A two-helix minibinder against an arthropod transformation/transcription domain-associated protein-like target

A histidine stood in the middle of this site, a polar ring on a helix otherwise rich in greasy side chains. It belonged to our target, a transformation/transcription domain-associated protein-like sequence from an arthropod, possibly just one domain of the full protein. Every structure and outcome here came from computation, and none was measured in an experiment.

The target sequence was: MALTGMFVAAAIKELRAVVLPFMAALVRHYTMVAVSQQCGPFASMGRQNKLQGMDPLVLVDALVAIMGHEEKELCKPGHLALMIILDTATIILSSKERACKLPFLEYLAERMCSLCYERAWYAKLGGCISLKFLFERMTLKWVFAHQYLFLRALLFVMMDLTGEVSSGAVDMAKSNLEKMLTLCGTPIIPDGTNKELIDAQTKSLHEVIQELVRQVTSPNTCVREQVCISTKLIG

The starting binder, 78 residues long, was: SEEEEKKRYRKLAFKYIKQLFELVEKKNKALEKIEEEYAKNGKITEKIEKLIDKYNELAEKYEEIADKNEEALIKAFK

A model of the two together, with the target as the first chain:
Amino acid sequence: MALTGMFVAAAIKELRAVVLPFMAALVRHYTMVAVSQQCGPFASMGRQNKLQGMDPLVLVDALVAIMGHEEKELCKPGHLALMIILDTATIILSSKERACKLPFLEYLAERMCSLCYERAWYAKLGGCISLKFLFERMTLKWVFAHQYLFLRALLFVMMDLTGEVSSGAVDMAKSNLEKMLTLCGTPIIPDGTNKELIDAQTKSLHEVIQELVRQVTSPNTCVREQVCISTKLIG
Amino acid sequence: SEEEEKKRYRKLAFKYIKQLFELVEKKNKALEKIEEEYAKNGKITEKIEKLIDKYNELAEKYEEIADKNEEALIKAFK
């Protein structure tokens, strides 16, 4: 069964009770395969994937399609799948930090950012929803490592190049950006154990400021206004 | 009738979904055993090779039933 079709079926009221448990089990299975391939027995032994029929990147591509879909009710099963992926990886690895370092989650983050650059308003909105999930659920260190990538994507959404009625996507992009910048600009109190986190924050702040400086002369009025707001938030 | 045929295919699709769920749980269990054995031995053992064979047997059955389920869903909901 095509993965996209399963997510569609999970959003249909008549099918949901039967399909949701299956969707959860299948998403969990793909995540277990990804962990096995990237951290487990198949990662370092030089063996090609001996497990038939399950490519974790296919799951990621299906989720990207679902989150970017015109029918926004599909974001509900898509969001649940994202939660299951992170929870399953965290449980198997006994560490959210190790889970956040999985290569297929880096691929997922890149693919979700790519939705922000798509033309369609519903793809841009799906990208913003997905980045909100990542911002809220990944480790703070991971968030700092990706804030520059997310800043660029969210500023692009705010350009609103198509002039569509998708004010929802623009509004969400503004909200996400302001929340992320607040984290970047909020001092972390040194306690002897958090030097790496503070270093990550400092690097993120440097990259964010450089991008805001580049964008100060943007030809887009909305972007220039957001740069002014963002500069005030950082202080 | 057309409506009775669609109802039959809907029931068939639910039956396949239950079978697919059971197959996924068995595949997950096989993977868990592979991970446990590898953690104990630090290498791919003969026991792990047999578990991989079992996993792939389940994967083939999964794909067969998944194809039938897709066909049933199409006929049930057009």

That histidine was the target's H29. To one side lay the target's L15, V18, P21, F22 and A25, and to the other its M32 and S36, followed by a loop running through P41, K50, L51 and Q52. The binder laid two helices across this surface. In each round, a script made one replacement in the best design so far, which I will call the current lead.

Round one was E49->D, in the binder's second helix, where the glutamate formed a salt bridge with the target's R47. The replacement was predicted to weaken binding, and the starting design remained the current lead. The variant had no reliable modelled position on the target, so its contacts could not be read. Aspartate keeps the charge but is one carbon shorter, and it may have struggled to reach the arginine.

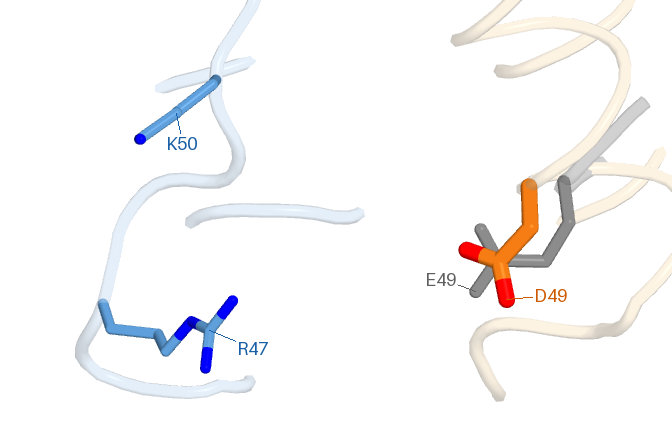
E49->D beside the target's R47 and K50, with the old side chain in gray, the new one in orange and target residues in blue, as in all the close-ups. Throughout, dashed lines are the polar contacts of just the one model drawn; the discussion ignores those that don't recur across predictions.

Round two tried E35->A, in the binder's first helix. This glutamate hydrogen-bonded to the target's S36 and rested against P41. Built into the current lead, the replacement greatly loosened predicted binding and was dropped. Again the model could not place the binder with confidence. A lone methyl group probably left too little side chain to reach this part of the target.

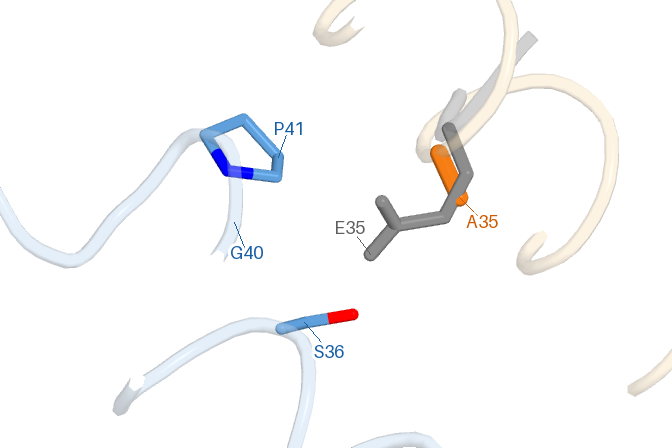
E35->A near the target's S36, G40 and P41, with the variant laid onto the earlier design's pose.

Round three brought L73->W, toward the end of the binder's second helix, where the leucine made no lasting contact with the target. The computed change in binding was a large increase, and the variant became the current lead. The tryptophan lay against the target's M1, A9 and L15. The binder's I17 also picked up M1, while its L31 lost the target's V33 and its E35 lost P41. The broad indole ring seems to have reached a hydrophobic patch that leucine was too small to cover.

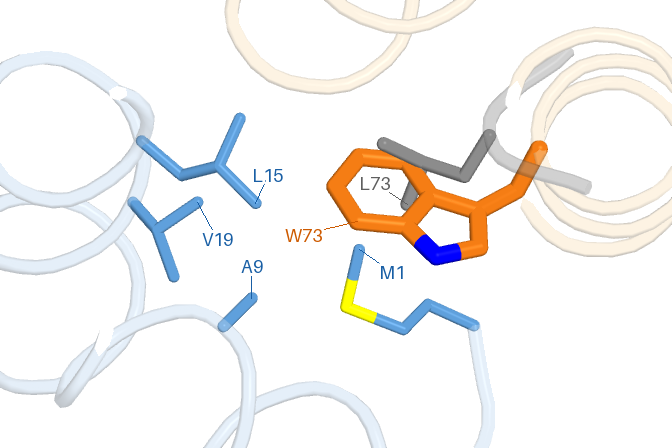
L73->W with the target's M1, A9, L15 and V19.

In round four the replacement was Y55->H, in the second helix. The tyrosine hydrogen-bonded to the target's H29 and pressed against both H29 and L51. With this change, recognition of the target was predicted to improve, and the histidine was carried forward. It kept the packing on H29 and L51 without the hydrogen bond. Among the shifts nearby, the binder's E35 met the target's I92, Y38 met G40 and I44 met F42, while its V24 left H29. Perhaps the smaller ring let the helices settle more comfortably, though the contacts alone did not establish why.

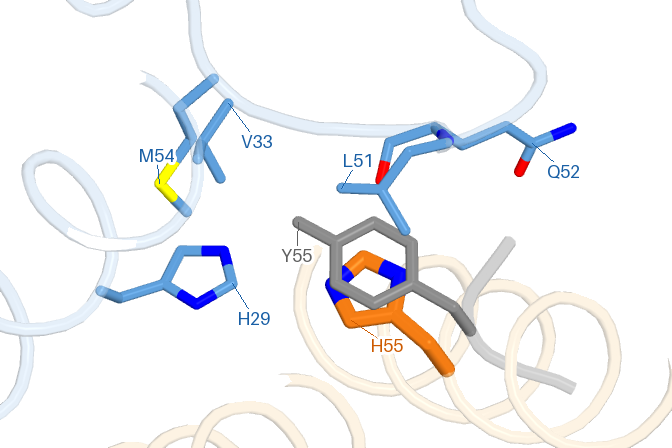
Y55->H among the target's H29, V33, L51, Q52 and M54.

Round five tested L20->Y, at a first-helix leucine that leaned on the target's F22. In the model, this appeared to leave the binder far worse at binding, and the current lead stood. No trustworthy arrangement of the complex emerged. One might expect two aromatic rings to pair well, but the wide, rigid tyrosine may not have fitted the space beside F22.

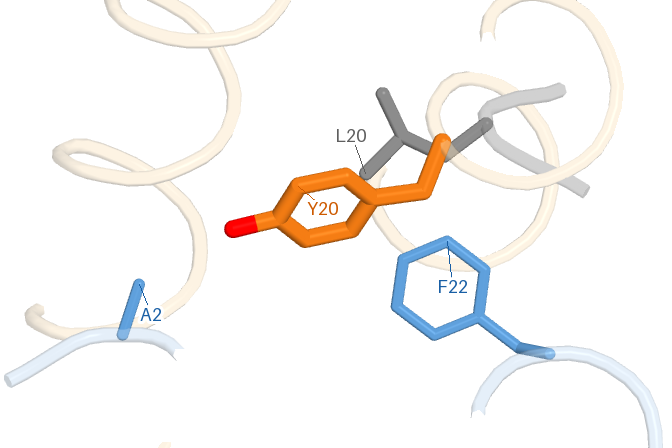
L20->Y with the target's A2 and F22.

Round six was E60->W, at a second-helix glutamate that only grazed the target's Q52. With this replacement the target was expected to be held about equally tightly, so it was not adopted. The tryptophan found no consistent partner, and the binder's I44 lost its contact with the target's F42. A large ring presumably offered little at a position with hardly any target surface to cover.

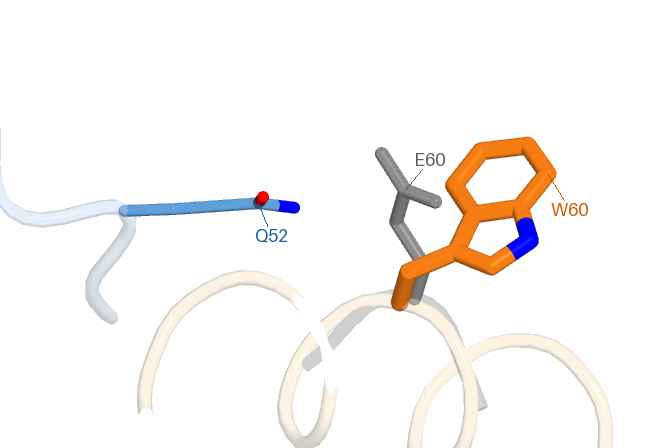
E60->W near the target's Q52.

Round seven turned to L31->W, in the first helix, where the leucine sat against the target's M32 and L51. The replacement was predicted to weaken binding severely and was discarded. The model gave no dependable pose to inspect. The likeliest reading is crowding: leucine already occupied the space between the target's helix and loop, and an indole needs considerably more room.

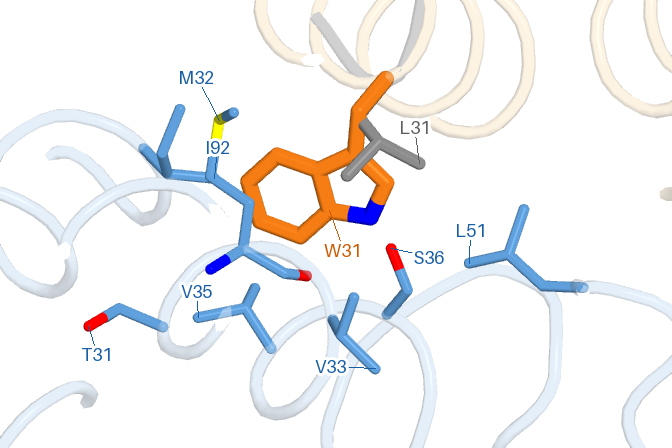
L31->W near the target's M32, V33, S36, L51 and I92, with the variant laid onto the earlier design's pose.

Round eight tried E35->F. In the current lead, this binder glutamate still hydrogen-bonded to the target's S36 and now touched I92. Introducing phenylalanine tightened predicted binding, and the variant took over as the current lead. The ring packed against the target's M32, V35, S36 and I92, although the hydrogen bond was gone, as was a salt bridge from the binder's E25 to the target's R28. Taken with the earlier alanine, this suggested that the position needed a side chain large enough to reach the target, and that a nonpolar ring suited these mostly hydrophobic neighbors better than a carboxylate.

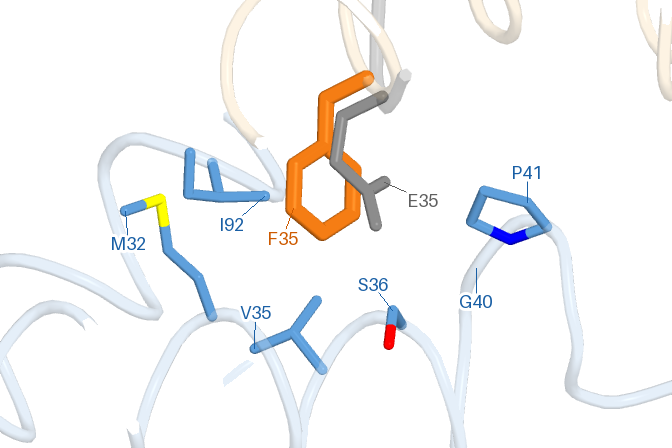
E35->F with the target's M32, V35, S36, G40, P41 and I92.

Round nine was F77->W, near the binder's C-terminus, where the phenylalanine touched the target's L15. The computed change in binding was essentially none, and phenylalanine stayed. Tryptophan touched the same L15 and gained no other partner, so the extra ring area apparently went unused.

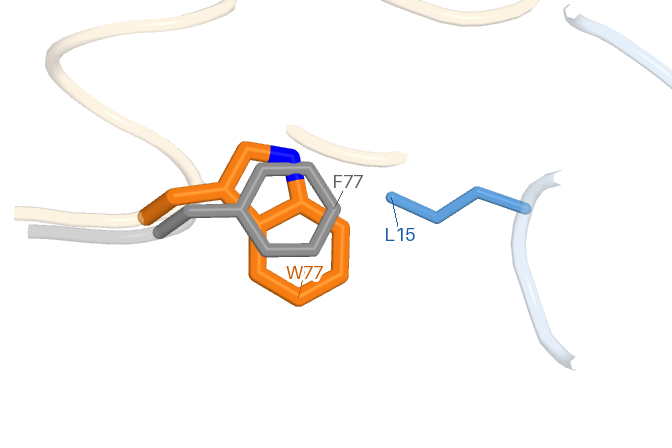
F77->W against the target's L15.

Round ten tested N28->E, in the binder's first helix. The asparagine hydrogen-bonded to the target's H29 and to the backbone of A25, and it packed against H29 and M32. With glutamate there, recognition of the target was predicted to deteriorate sharply, and the current lead was kept. The glutamate retained the packing and formed a salt bridge with the target's R28, but both hydrogen bonds disappeared. The binder's E32 lost its own bridge to R28 and its contact with M32. There were gains too, with the binder's H55 hydrogen-bonding to H29, L31 touching H29 and W73 touching V19, but they evidently did not compensate. An amide can both donate and accept hydrogen bonds, whereas a carboxylate only accepts, so glutamate probably could not do asparagine's job, and its salt bridge merely displaced an existing one.

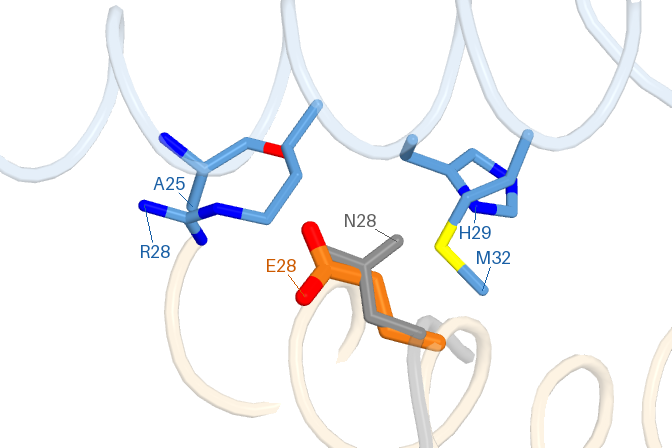
N28->E with the target's A25, R28, H29 and M32.

Round eleven brought L20->R, at the binder leucine resting on the target's F22. In the model, the binder came out no better or worse at binding, and leucine was retained. Arginine still packed on F22, while the binder's I17 lost the target's V18. Since arginine is long, size alone was unlikely to explain the earlier tyrosine result. A flexible chain can offer its carbons to F22 and turn its charge toward water, an adjustment that a stiff ring may have been unable to make.

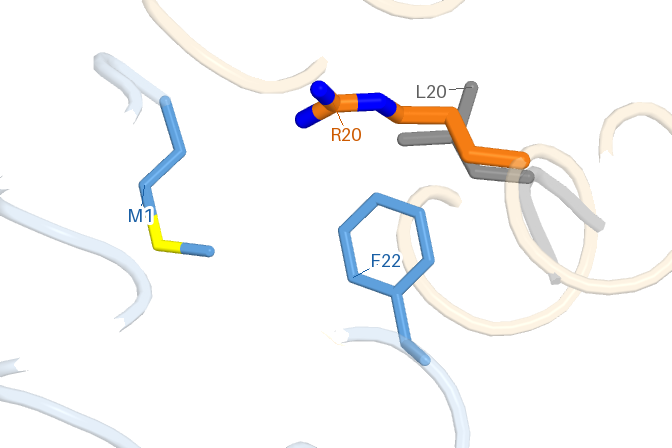
L20->R with the target's M1 and F22.

Round twelve was F21->I, at a first-helix phenylalanine that covered the target's P21, F22 and A25. The predicted grip on the target was about as tight as before, and the current lead did not change. Isoleucine kept P21 and F22 but no longer reached A25. That contact seemed dispensable as long as the rest of the patch was covered.

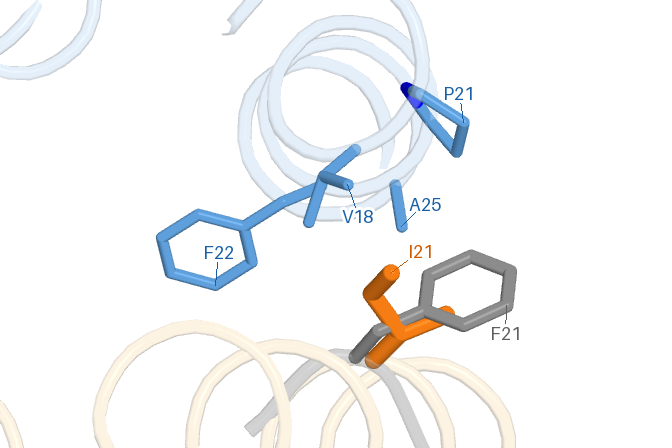
F21->I with the target's V18, P21, F22 and A25.

Round thirteen tried E70->D, at a second-helix glutamate that just brushed the target's M1. The replacement left predicted binding about where it was and was not kept. Aspartate did form a hydrogen bond to the backbone of M1. Such a bond at an exposed chain end may be worth little, because water can supply much the same interaction.

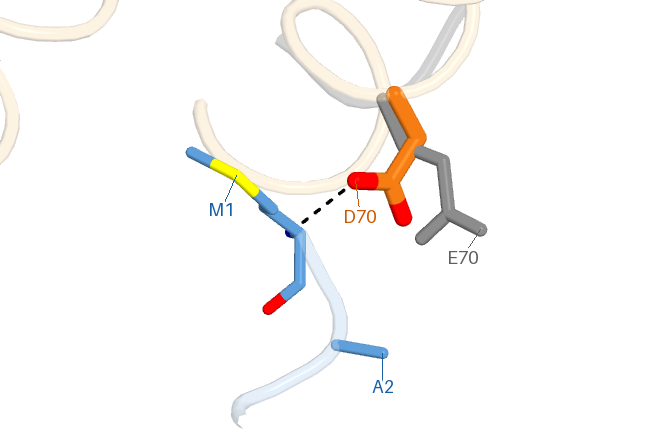
E70->D near the target's M1 and A2.

Round fourteen tested F21->L, again at the binder ring lying over the target's P21, F22 and A25. Placed in the current lead, it preserved computed binding without a clear gain, so phenylalanine remained. Like isoleucine, leucine held P21 and F22 and gave up A25. Together, the two variants suggested that hydrophobic bulk served here whether or not it was aromatic.

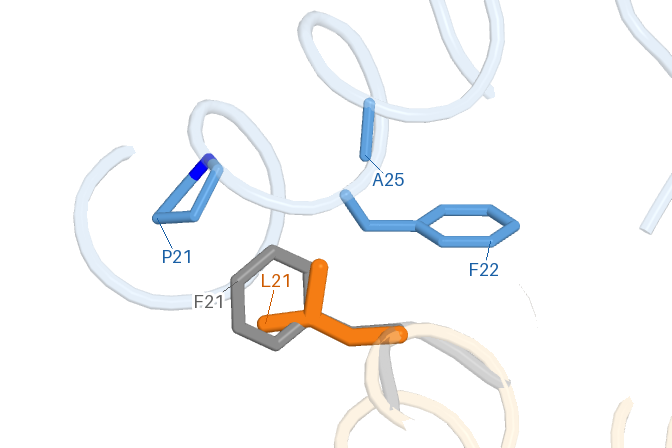
F21->L with the target's P21, F22 and A25.

Round fifteen was Y62->M, in the second helix, where the tyrosine lay against the target's F22. The model showed no appreciable change in binding, and the replacement was set aside. Methionine made no sustained contact with the target, but the binder's V24 now touched F22. With the binder's I17, L20 and F21 also around that ring, the tyrosine's contribution was probably easy to spare.

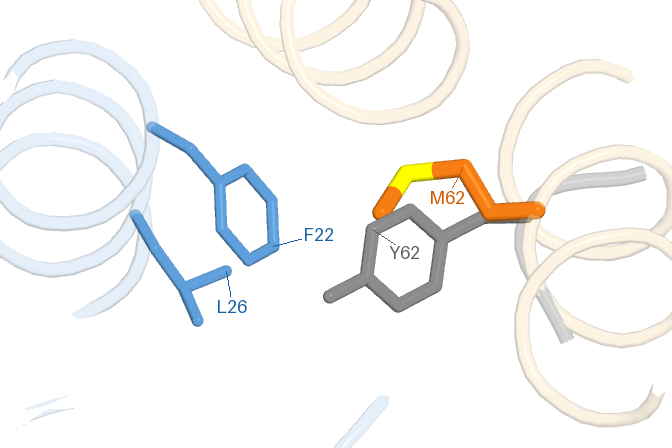
Y62->M with the target's F22 and L26.

Round sixteen brought I52->V, at a second-helix isoleucine packed against the target's K50. Recognition of the target was predicted to continue much as before, and the current lead stayed. Valine touched the target's F42 and L51 as well as K50, and the binder's I48 also met F42. The contacts did not explain why these additions brought no benefit.

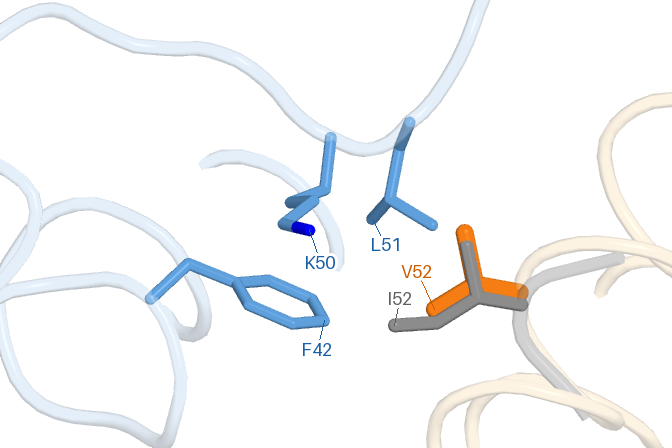
I52->V with the target's F42, K50 and L51.

The best design overall was therefore the one from round eight, carrying L73->W, Y55->H and E35->F. Its predicted binding was far better than that of the starting design, and its interface was modelled with confidence.

Its sequence was: SEEEEKKRYRKLAFKYIKQLFELVEKKNKALEKIFEEYAKNGKITEKIEKLIDKHNELAEKYEEIADKNEEAWIKAFK

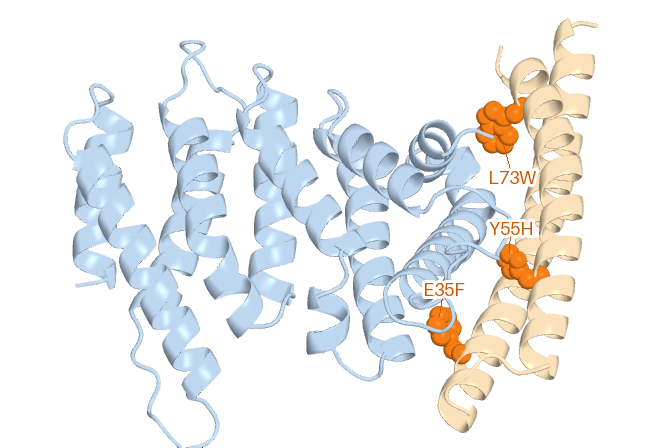
The whole final complex, with the target in pale blue, the binder in pale orange and the side chains that differ from the start as orange spheres.

So what did this target want from a binder? The predictions favored large hydrophobic rings toward both ends of the site: tryptophan at binder position 73, over the target's M1, A9 and L15, and phenylalanine at 35, against its M32, V35, S36 and I92. In the middle they favored a closer fit, with the binder's N28 hydrogen-bonding to the target's H29 and A25 backbone, histidine rather than tyrosine at 55, and leucine at 31. Around the target's F22 they accepted leucine or arginine at binder position 20, and phenylalanine, isoleucine or leucine at 21, while the replacements tried at 52, 60, 62, 70 and 77 made little difference.

The predictions argued against shortening the binder's E49, which had paired with the target's R47 at the start, and more strongly against alanine at 35, tyrosine at 20, tryptophan at 31 and glutamate at 28. On the whole, they favored added bulk where uncovered hydrophobic surface lay within reach, and disfavored it where the fit already seemed snug.